Sequence variants of a minibinder against a Lachnospiraceae Sel1 repeat protein

Target, a Sel1 repeat protein from Lachnospiraceae: MENIFKMDGEDEYRKGLEQLISNEQYNLRKALCYFCEAAEKQHVEAMFQAGCLYLFGEPQIARNVLKATEYIKMSADAGISIAKDYMAICYLLGIVVEKKEEFAIQLLEENFNSGDTLASYILSDIYQNGCGTINQDEKKSEMYNFIARQNNIPGAEEQFRSILLHNINPTLKK

Starting minibinder, 63 residues: MSDKEKIKELLKEYEKAVLSGASDEEKAEIYYKFYQMALKNGKDLNYVNSKFMYVLYKKFRRQ

The two are predicted to dock like this:
Amino acid sequence: MENIFKMDGEDEYRKGLEQLISNEQYNLRKALCYFCEAAEKQHVEAMFQAGCLYLFGEPQIARNVLKATEYIKMSADAGISIAKDYMAICYLLGIVVEKKEEFAIQLLEENFNSGDTLASYILSDIYQNGCGTINQDEKKSEMYNFIARQNNIPGAEEQFRSILLHNINPTLKK
Amino acid sequence: MSDKEKIKELLKEYEKAVLSGASDEEKAEIYYKFYQMALKNGKDLNYVNSKFMYVLYKKFRRQ
Repeated sequence: MENIFKMDGEDEYRKGLEQLISNEQYNLRKALCYFCEAAEKQHVEAMFQAGCLYLFGEPQIARNVLKATEYIKMSADAGISIAKDYMAICYLLGIVVEKKEEFAIQLLEENFNSGDTLASYILSDIYQNGCGTINQDEKKSEMYNFIARQNNIPGAEEQFRSILLHNINPTLKK
Repeated sequence: MSDKEKIKELLKEYEKAVLSGASDEEKAEIYYKFYQMALKNGKDLNYVNSKFMYVLYKKFRRQ
């Protein structure tokens, strides 16, 4: 039955978005219901948004890190870049999953090499102070911070150092 | 003040509230203002969630 009528979940997803954007009375619980319905129809963005509401929807939605991680893992498996960063954070810090610090770094570096800027900020912070078994490395921290700032993420400012980074690591162009 | 500057200021305010343990209502109010300002300036929902994920990472890291 389900396979015959696999819907994209786009209508449900759009209804969920409407609940988030309403200026008068945005209703996160309604948004979550719509996103969960869309996620049941394999809508990948809805999986991610449902997970985010379980993390950030307080006070309307009681925080539930376990449910959030279940939804976000599904969207990470489907290729959502930010969702992969969240799973890396979980492995780095042992949230919901067994702590696997080196595996977390591998995931973040893969996302970074694919152009994900959130991974740059996380890696910069990890190497600035070290994290568990991951040793501090000021040069790596500065490199990741510089790239993160080029993408105008919080705390970043425009600098003219992009030429130097391209000369040191040509793969950063991607 | 430009919208770009307002967005940066709101995000700093949110981060401070999260890391200082402000109430859910205080955090939600700042988050909602940031969210509205970002969307009005053509940012999408994933831009907003990316900023929020970094703040969450910082909070988890300190615990």

The site was a largely helical surface on which target L20, F48, L55, F56, I82, I89, L118 and I122 offered nonpolar contacts, with polar Q49 among them. Target E58 and R63 lay in an adjoining loop, and D125 supplied a negative charge near I122. The binder made most of its contacts through helix 3, while helix 2 met target L20, Y26 and the E58 loop.

No experiments were involved, and all structures and effects on binding were computed predictions. Each mutant was compared with the parent sequence, meaning the best design up to that point, and all changes were in the binder.

F52W ranked far lower than the starting sequence. Binder F52, on helix 3, rested against target F56, and tryptophan kept that partner. New contacts appeared elsewhere, including a salt bridge from binder K58 to target D125, so the contacts did not explain the drop. The larger indole ring may have fitted the space less well.

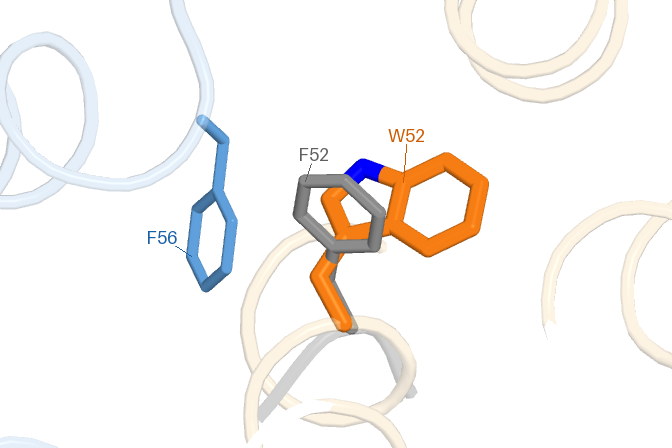
F52W beside target F56, with the old side chain in gray, the new one in orange and the target in blue. Dashes in these pictures mark polar contacts in a single prediction; some don't hold up in repeat predictions, and the text doesn't count them.

R61K ranked lower. On helix 3, the arginine had formed a salt bridge with target D125, hydrogen-bonded to the backbone of G130 and touched C131. Lysine retained only the salt bridge. Its shorter side chain and single amino group apparently gave up the loop contacts without offering anything in their place.

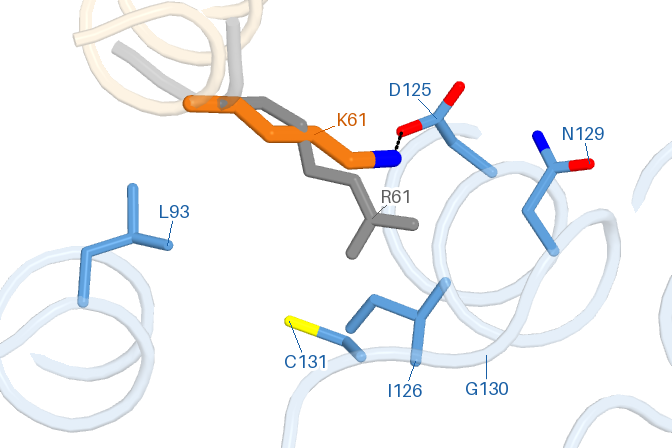
R61K with target D125, G130 and C131.

The K27I mutant ranked far below the parent sequence. Binder K27, on helix 2, sat near the like charge of target R63, whereas isoleucine made no lasting contact. Binder D24 gained a salt bridge to R63, but contacts from D24 to target P59 and from binder M53 to target F56 were lost. Relieving a repulsion was thus not enough, and these indirect losses may have outweighed it.

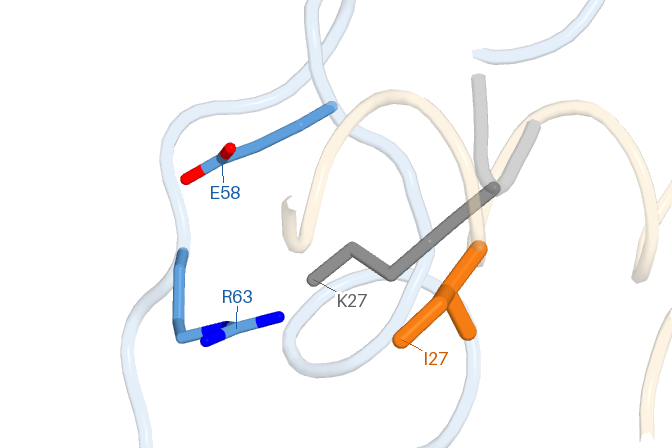
K27I with target E58 and R63.

With N46D, the design ranked much lower. The asparagine on helix 3 had hydrogen-bonded to target Q49 and lain against I82, while aspartate only grazed I82. The binder shifted on the target, separating binder L45 from target L20 and binder M53 from target F56. A plausible cause was the cost of placing a negative charge against this partly nonpolar surface.

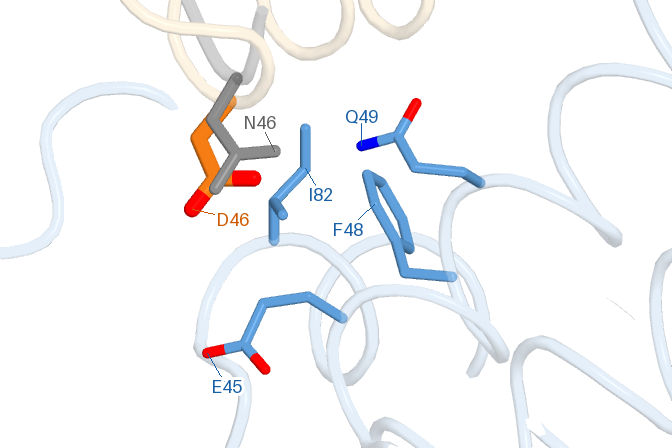
N46D with target E45, F48, Q49 and I82.

K51L ranked far lower, leaving the starting design as the parent sequence. The lysine on helix 3 had scarcely reached target N152, and leucine instead settled against F160. The binder moved, gaining a salt bridge from its K58 to target D125 and losing the contact between its D24 and target E58. The new hydrophobic contact may have drawn it away from a better overall fit.

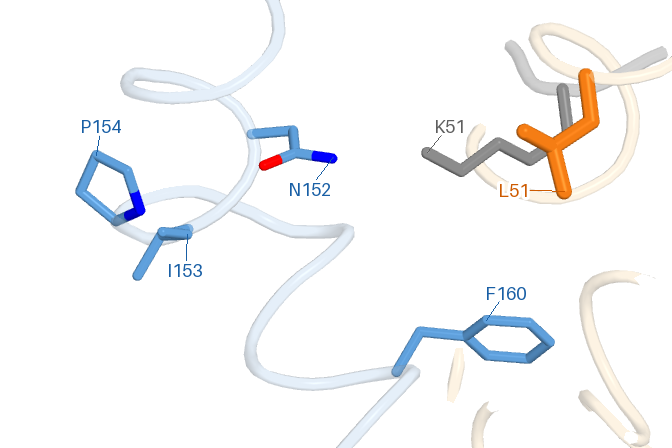
K51L with target N152 and F160.

Y31R ranked higher and was carried forward. The tyrosine on helix 2 had no persistent partner. Arginine lay against target F56, donated a hydrogen bond to its backbone and formed a salt bridge with E58. The gain probably arose because a long, positively charged side chain could engage both the end of the target helix and the acidic residue beyond it.

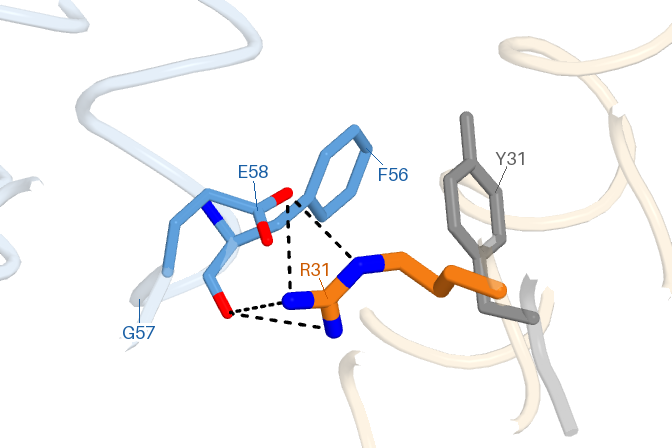
Y31R with target F56, G57 and E58.

L39R ranked about level with the new parent sequence and was not kept. Both side chains at this helix 2 position touched target I21, suggesting that the aliphatic stem of arginine could stand in for leucine.

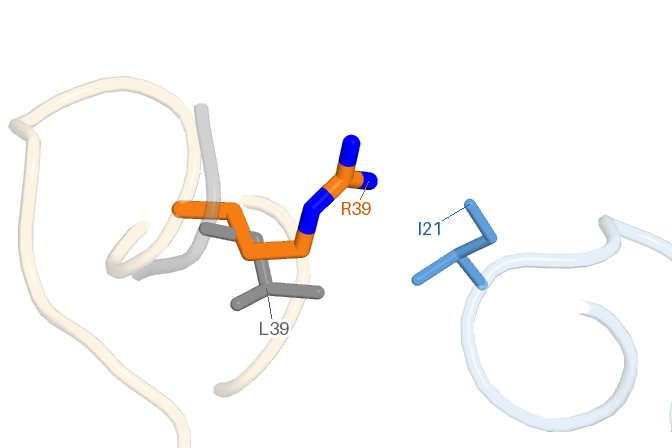
L39R beside target I21.

The double mutant Y35R/M53I ranked higher, and both changes joined Y31R in the parent sequence. On helix 2, arginine preserved the contact that tyrosine had made with target L20. On helix 3, methionine had touched target F48, L55, Y86 and L118; isoleucine kept F48 and L118, gave up the others and added F56. A more rigid, branched side chain may have suited this hydrophobic patch, but neither change was tested alone, so the gain could not be assigned to either.

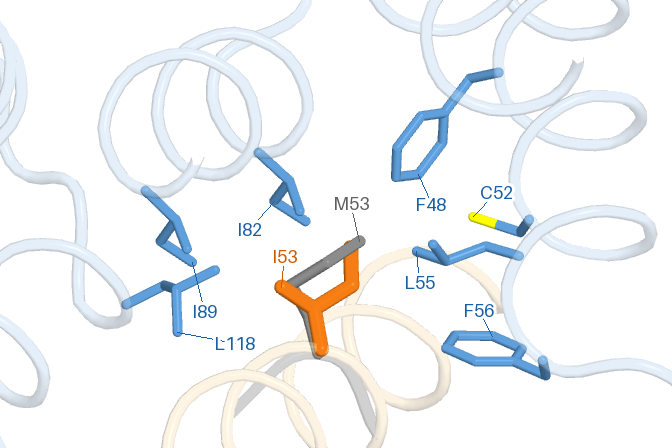
M53I with target F48, L55, F56 and L118.

R31K left the rank essentially unchanged, and arginine was retained. In the parent sequence, R31 now hydrogen-bonded to the backbone of target G57 while pairing with E58 and touching F56. Lysine reproduced both polar interactions without the F56 contact, which suggested that charge and reach mattered most here.

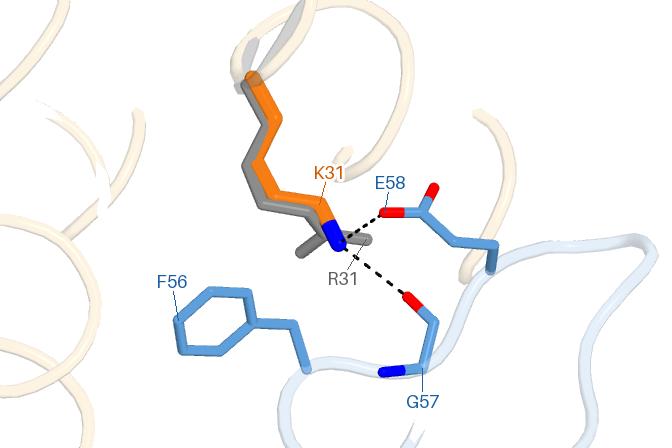
R31K with target F56, G57 and E58.

D24G made little difference to the rank and was set aside. The aspartate on helix 2 had by now formed a salt bridge with target R63, which glycine could not make. However, binder K27 no longer lay near R63, and binder L56 gained contact with target F56, so the effects may have cancelled.

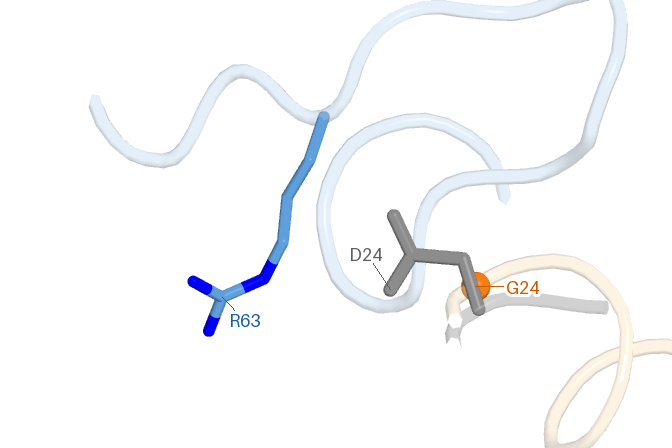
D24G beside target R63.

R61L ranked about the same as the parent sequence and was not adopted. Leucine lost the arginine's interactions with target D125, G130 and C131 but leaned on L93. Unlike the earlier lysine, it found a nonpolar partner that may have compensated, although the two were tested in different backgrounds.

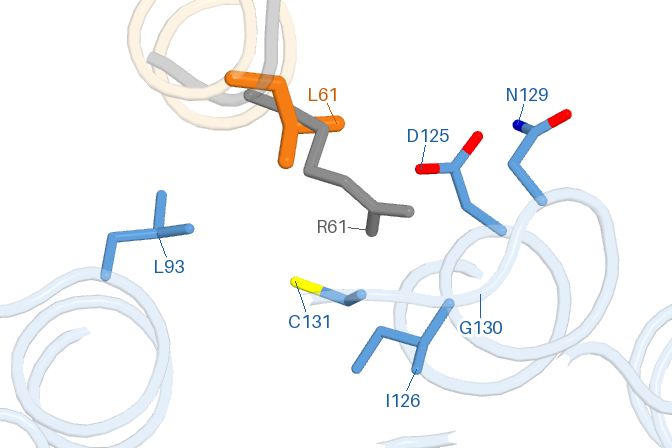
R61L with target L93, D125, G130 and C131.

The charge reversal R62E had no clear effect on rank and was not retained. Neither residue, at the end of helix 3, held a contact with the target, consistent with a position outside the interface. Neighbouring binder R61 picked up a contact with target L93 without evident benefit.

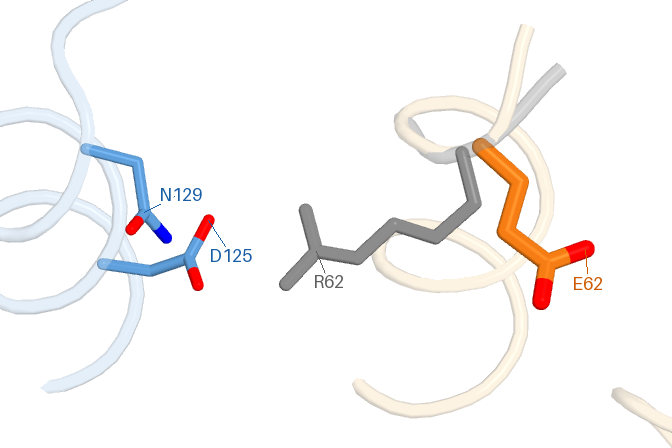
R62E with target D125 and N129.

A28V ranked alongside the parent sequence, which stayed as it was. Alanine and valine on helix 2 both met target P59. Binder D24 traded its salt bridge with target R63 for contacts with P59 and the like-charged E58, and binder R31 lost its hydrogen bond to target G57. The added bulk seemed to rearrange the loop contacts for no net gain.

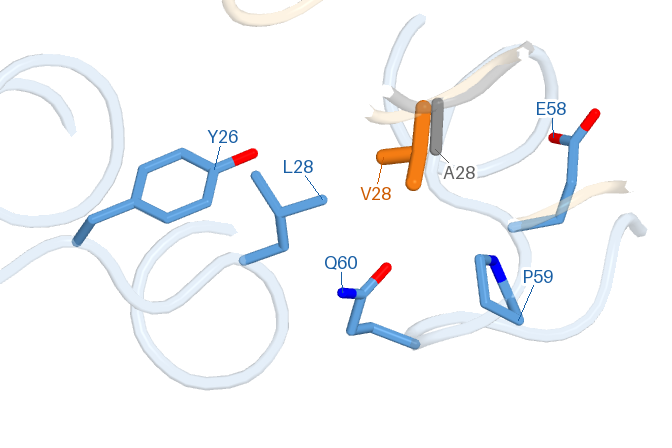
A28V with target E58 and P59.

L56V/Y57K ranked far lower. On helix 3, valine touched target F56 where leucine had touched L55. Binder Y57 had lain against target I89, I122 and D125 and hydrogen-bonded to D125; lysine kept I89 and made a salt bridge to D125 but lost I122. Binder R61 also let go of target G130 and C131, and binder D24 of target R63. A charge pair was probably a poor substitute for the aromatic ring, though valine, which is less favorable in helices, may have contributed.

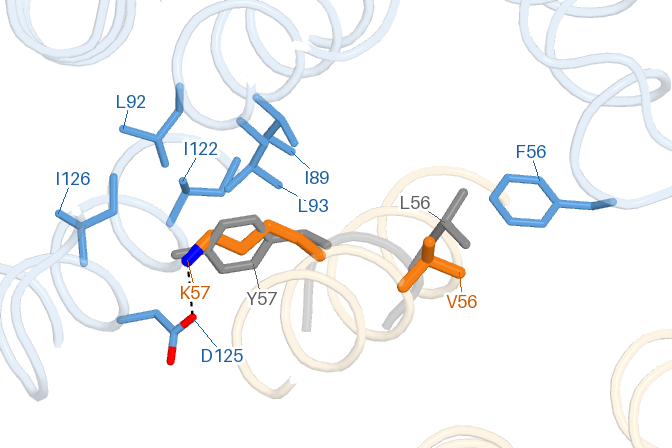
L56V/Y57K with target F56, I89, I122 and D125.

For K27Y/L45T the rank was about unchanged, and neither change was kept. Tyrosine removed the positive charge near target R63 and only brushed that residue. On helix 3, threonine replaced the leucine's contacts with target L20 and Q49 by a hydrogen bond to Q49. The changes may each have been neutral or may have offset one another; either way, losing K27 was not always as costly as in K27I.

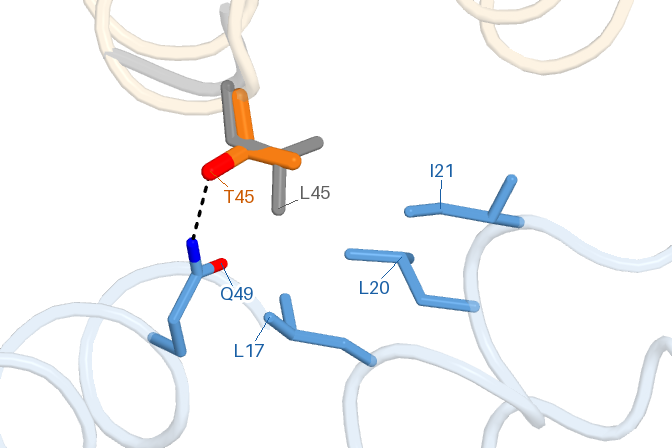
L45T with target L20 and Q49.

N46T ranked on a par with the parent sequence and was not carried forward. Threonine made only glancing contact with target I82, which binder I53 now reached, while binder Y32 lost its hydrogen bond to target N23 and binder L45 its contact with target Q49. In this background N46 already lacked its hydrogen bond to Q49. Tolerance of a neutral replacement was consistent with charge having been the problem in N46D.

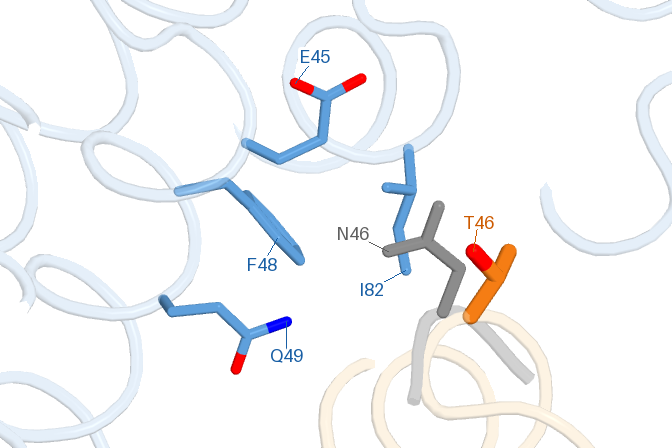
N46T with target Q49 and I82.

L45M ranked neither clearly higher nor lower, so leucine stayed. Methionine maintained the contact with target L20 but not that with Q49, suggesting that this position did not demand one exact shape.

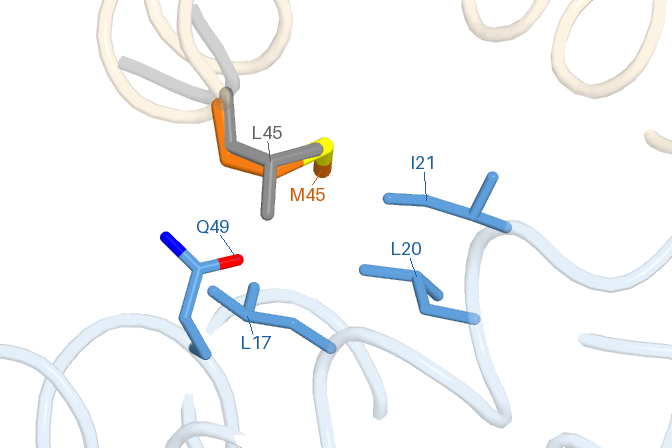
L45M with target L20 and Q49.

Y57R/R61F ranked lower than the parent sequence. Arginine at 57 formed a salt bridge with target D125 but lost the tyrosine's contacts with I89 and I122. Phenylalanine at 61 lay against target L92, D125 and I126 in place of the former salt bridge and loop contacts. Binder F60 gained target I89, whereas binder Y54 lost target L118 and I122. As with L56V/Y57K, removal of the Y57 ring was a likely cause, but no mutant isolated it.

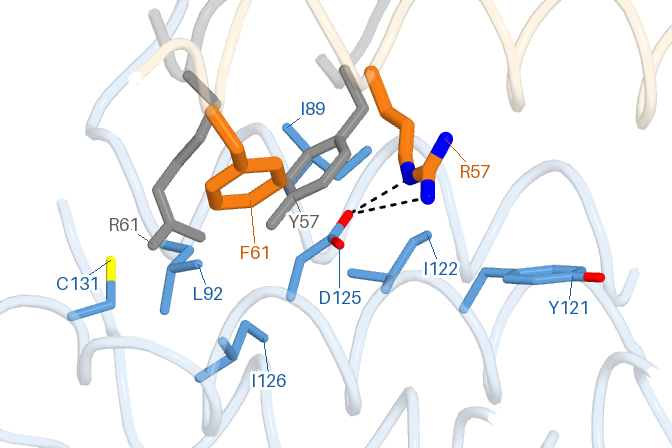
Y57R/R61F with target I89, L92, I122, D125 and I126.

The best design overall was Y31R/Y35R/M53I, which ranked far higher than the start and had a confidently predicted interface.

Final sequence: MSDKEKIKELLKEYEKAVLSGASDEEKAEIRYKFRQMALKNGKDLNYVNSKFIYVLYKKFRRQ

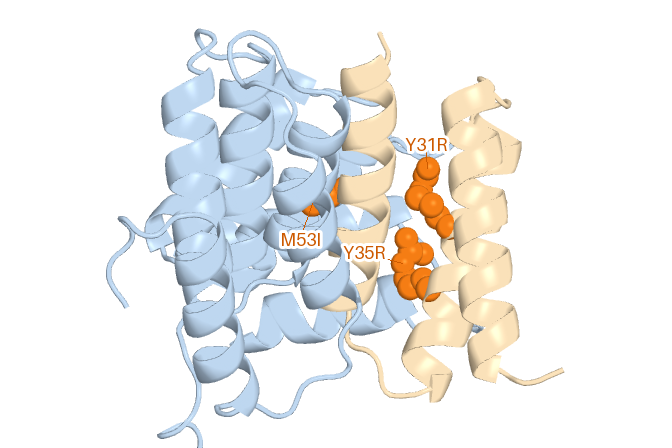
The final complex, with the target in pale blue, the binder in pale orange and the side chains that differ from the start as orange spheres.

Taken together, the predictions favored a binder whose helix 3 covered the target's nonpolar surface: phenylalanine at 52 against target F56, isoleucine at 53 against F48, F56 and L118, and tyrosine at 57 spanning I89 and I122 while hydrogen-bonding to D125. Binder N49, Y54 and F60 added contacts but were never varied. On helix 2, the clearest preference was for arginine or lysine at 31, pairing with target E58 and the nearby backbone. Binder R35, against target L20, was supported only jointly with I53. Position 61 accepted either arginine reaching target D125 and G130 or leucine against L93, and position 46 suited a small, neutral polar residue. Binder positions 24, 28, 39, 45 and 62 tolerated the replacements tried.

The predictions disfavored tryptophan at 52, aspartate at 46, leucine at 51, isoleucine at 27 and lysine at 61, as well as both double mutants that exchanged the ring of Y57 for a positive charge.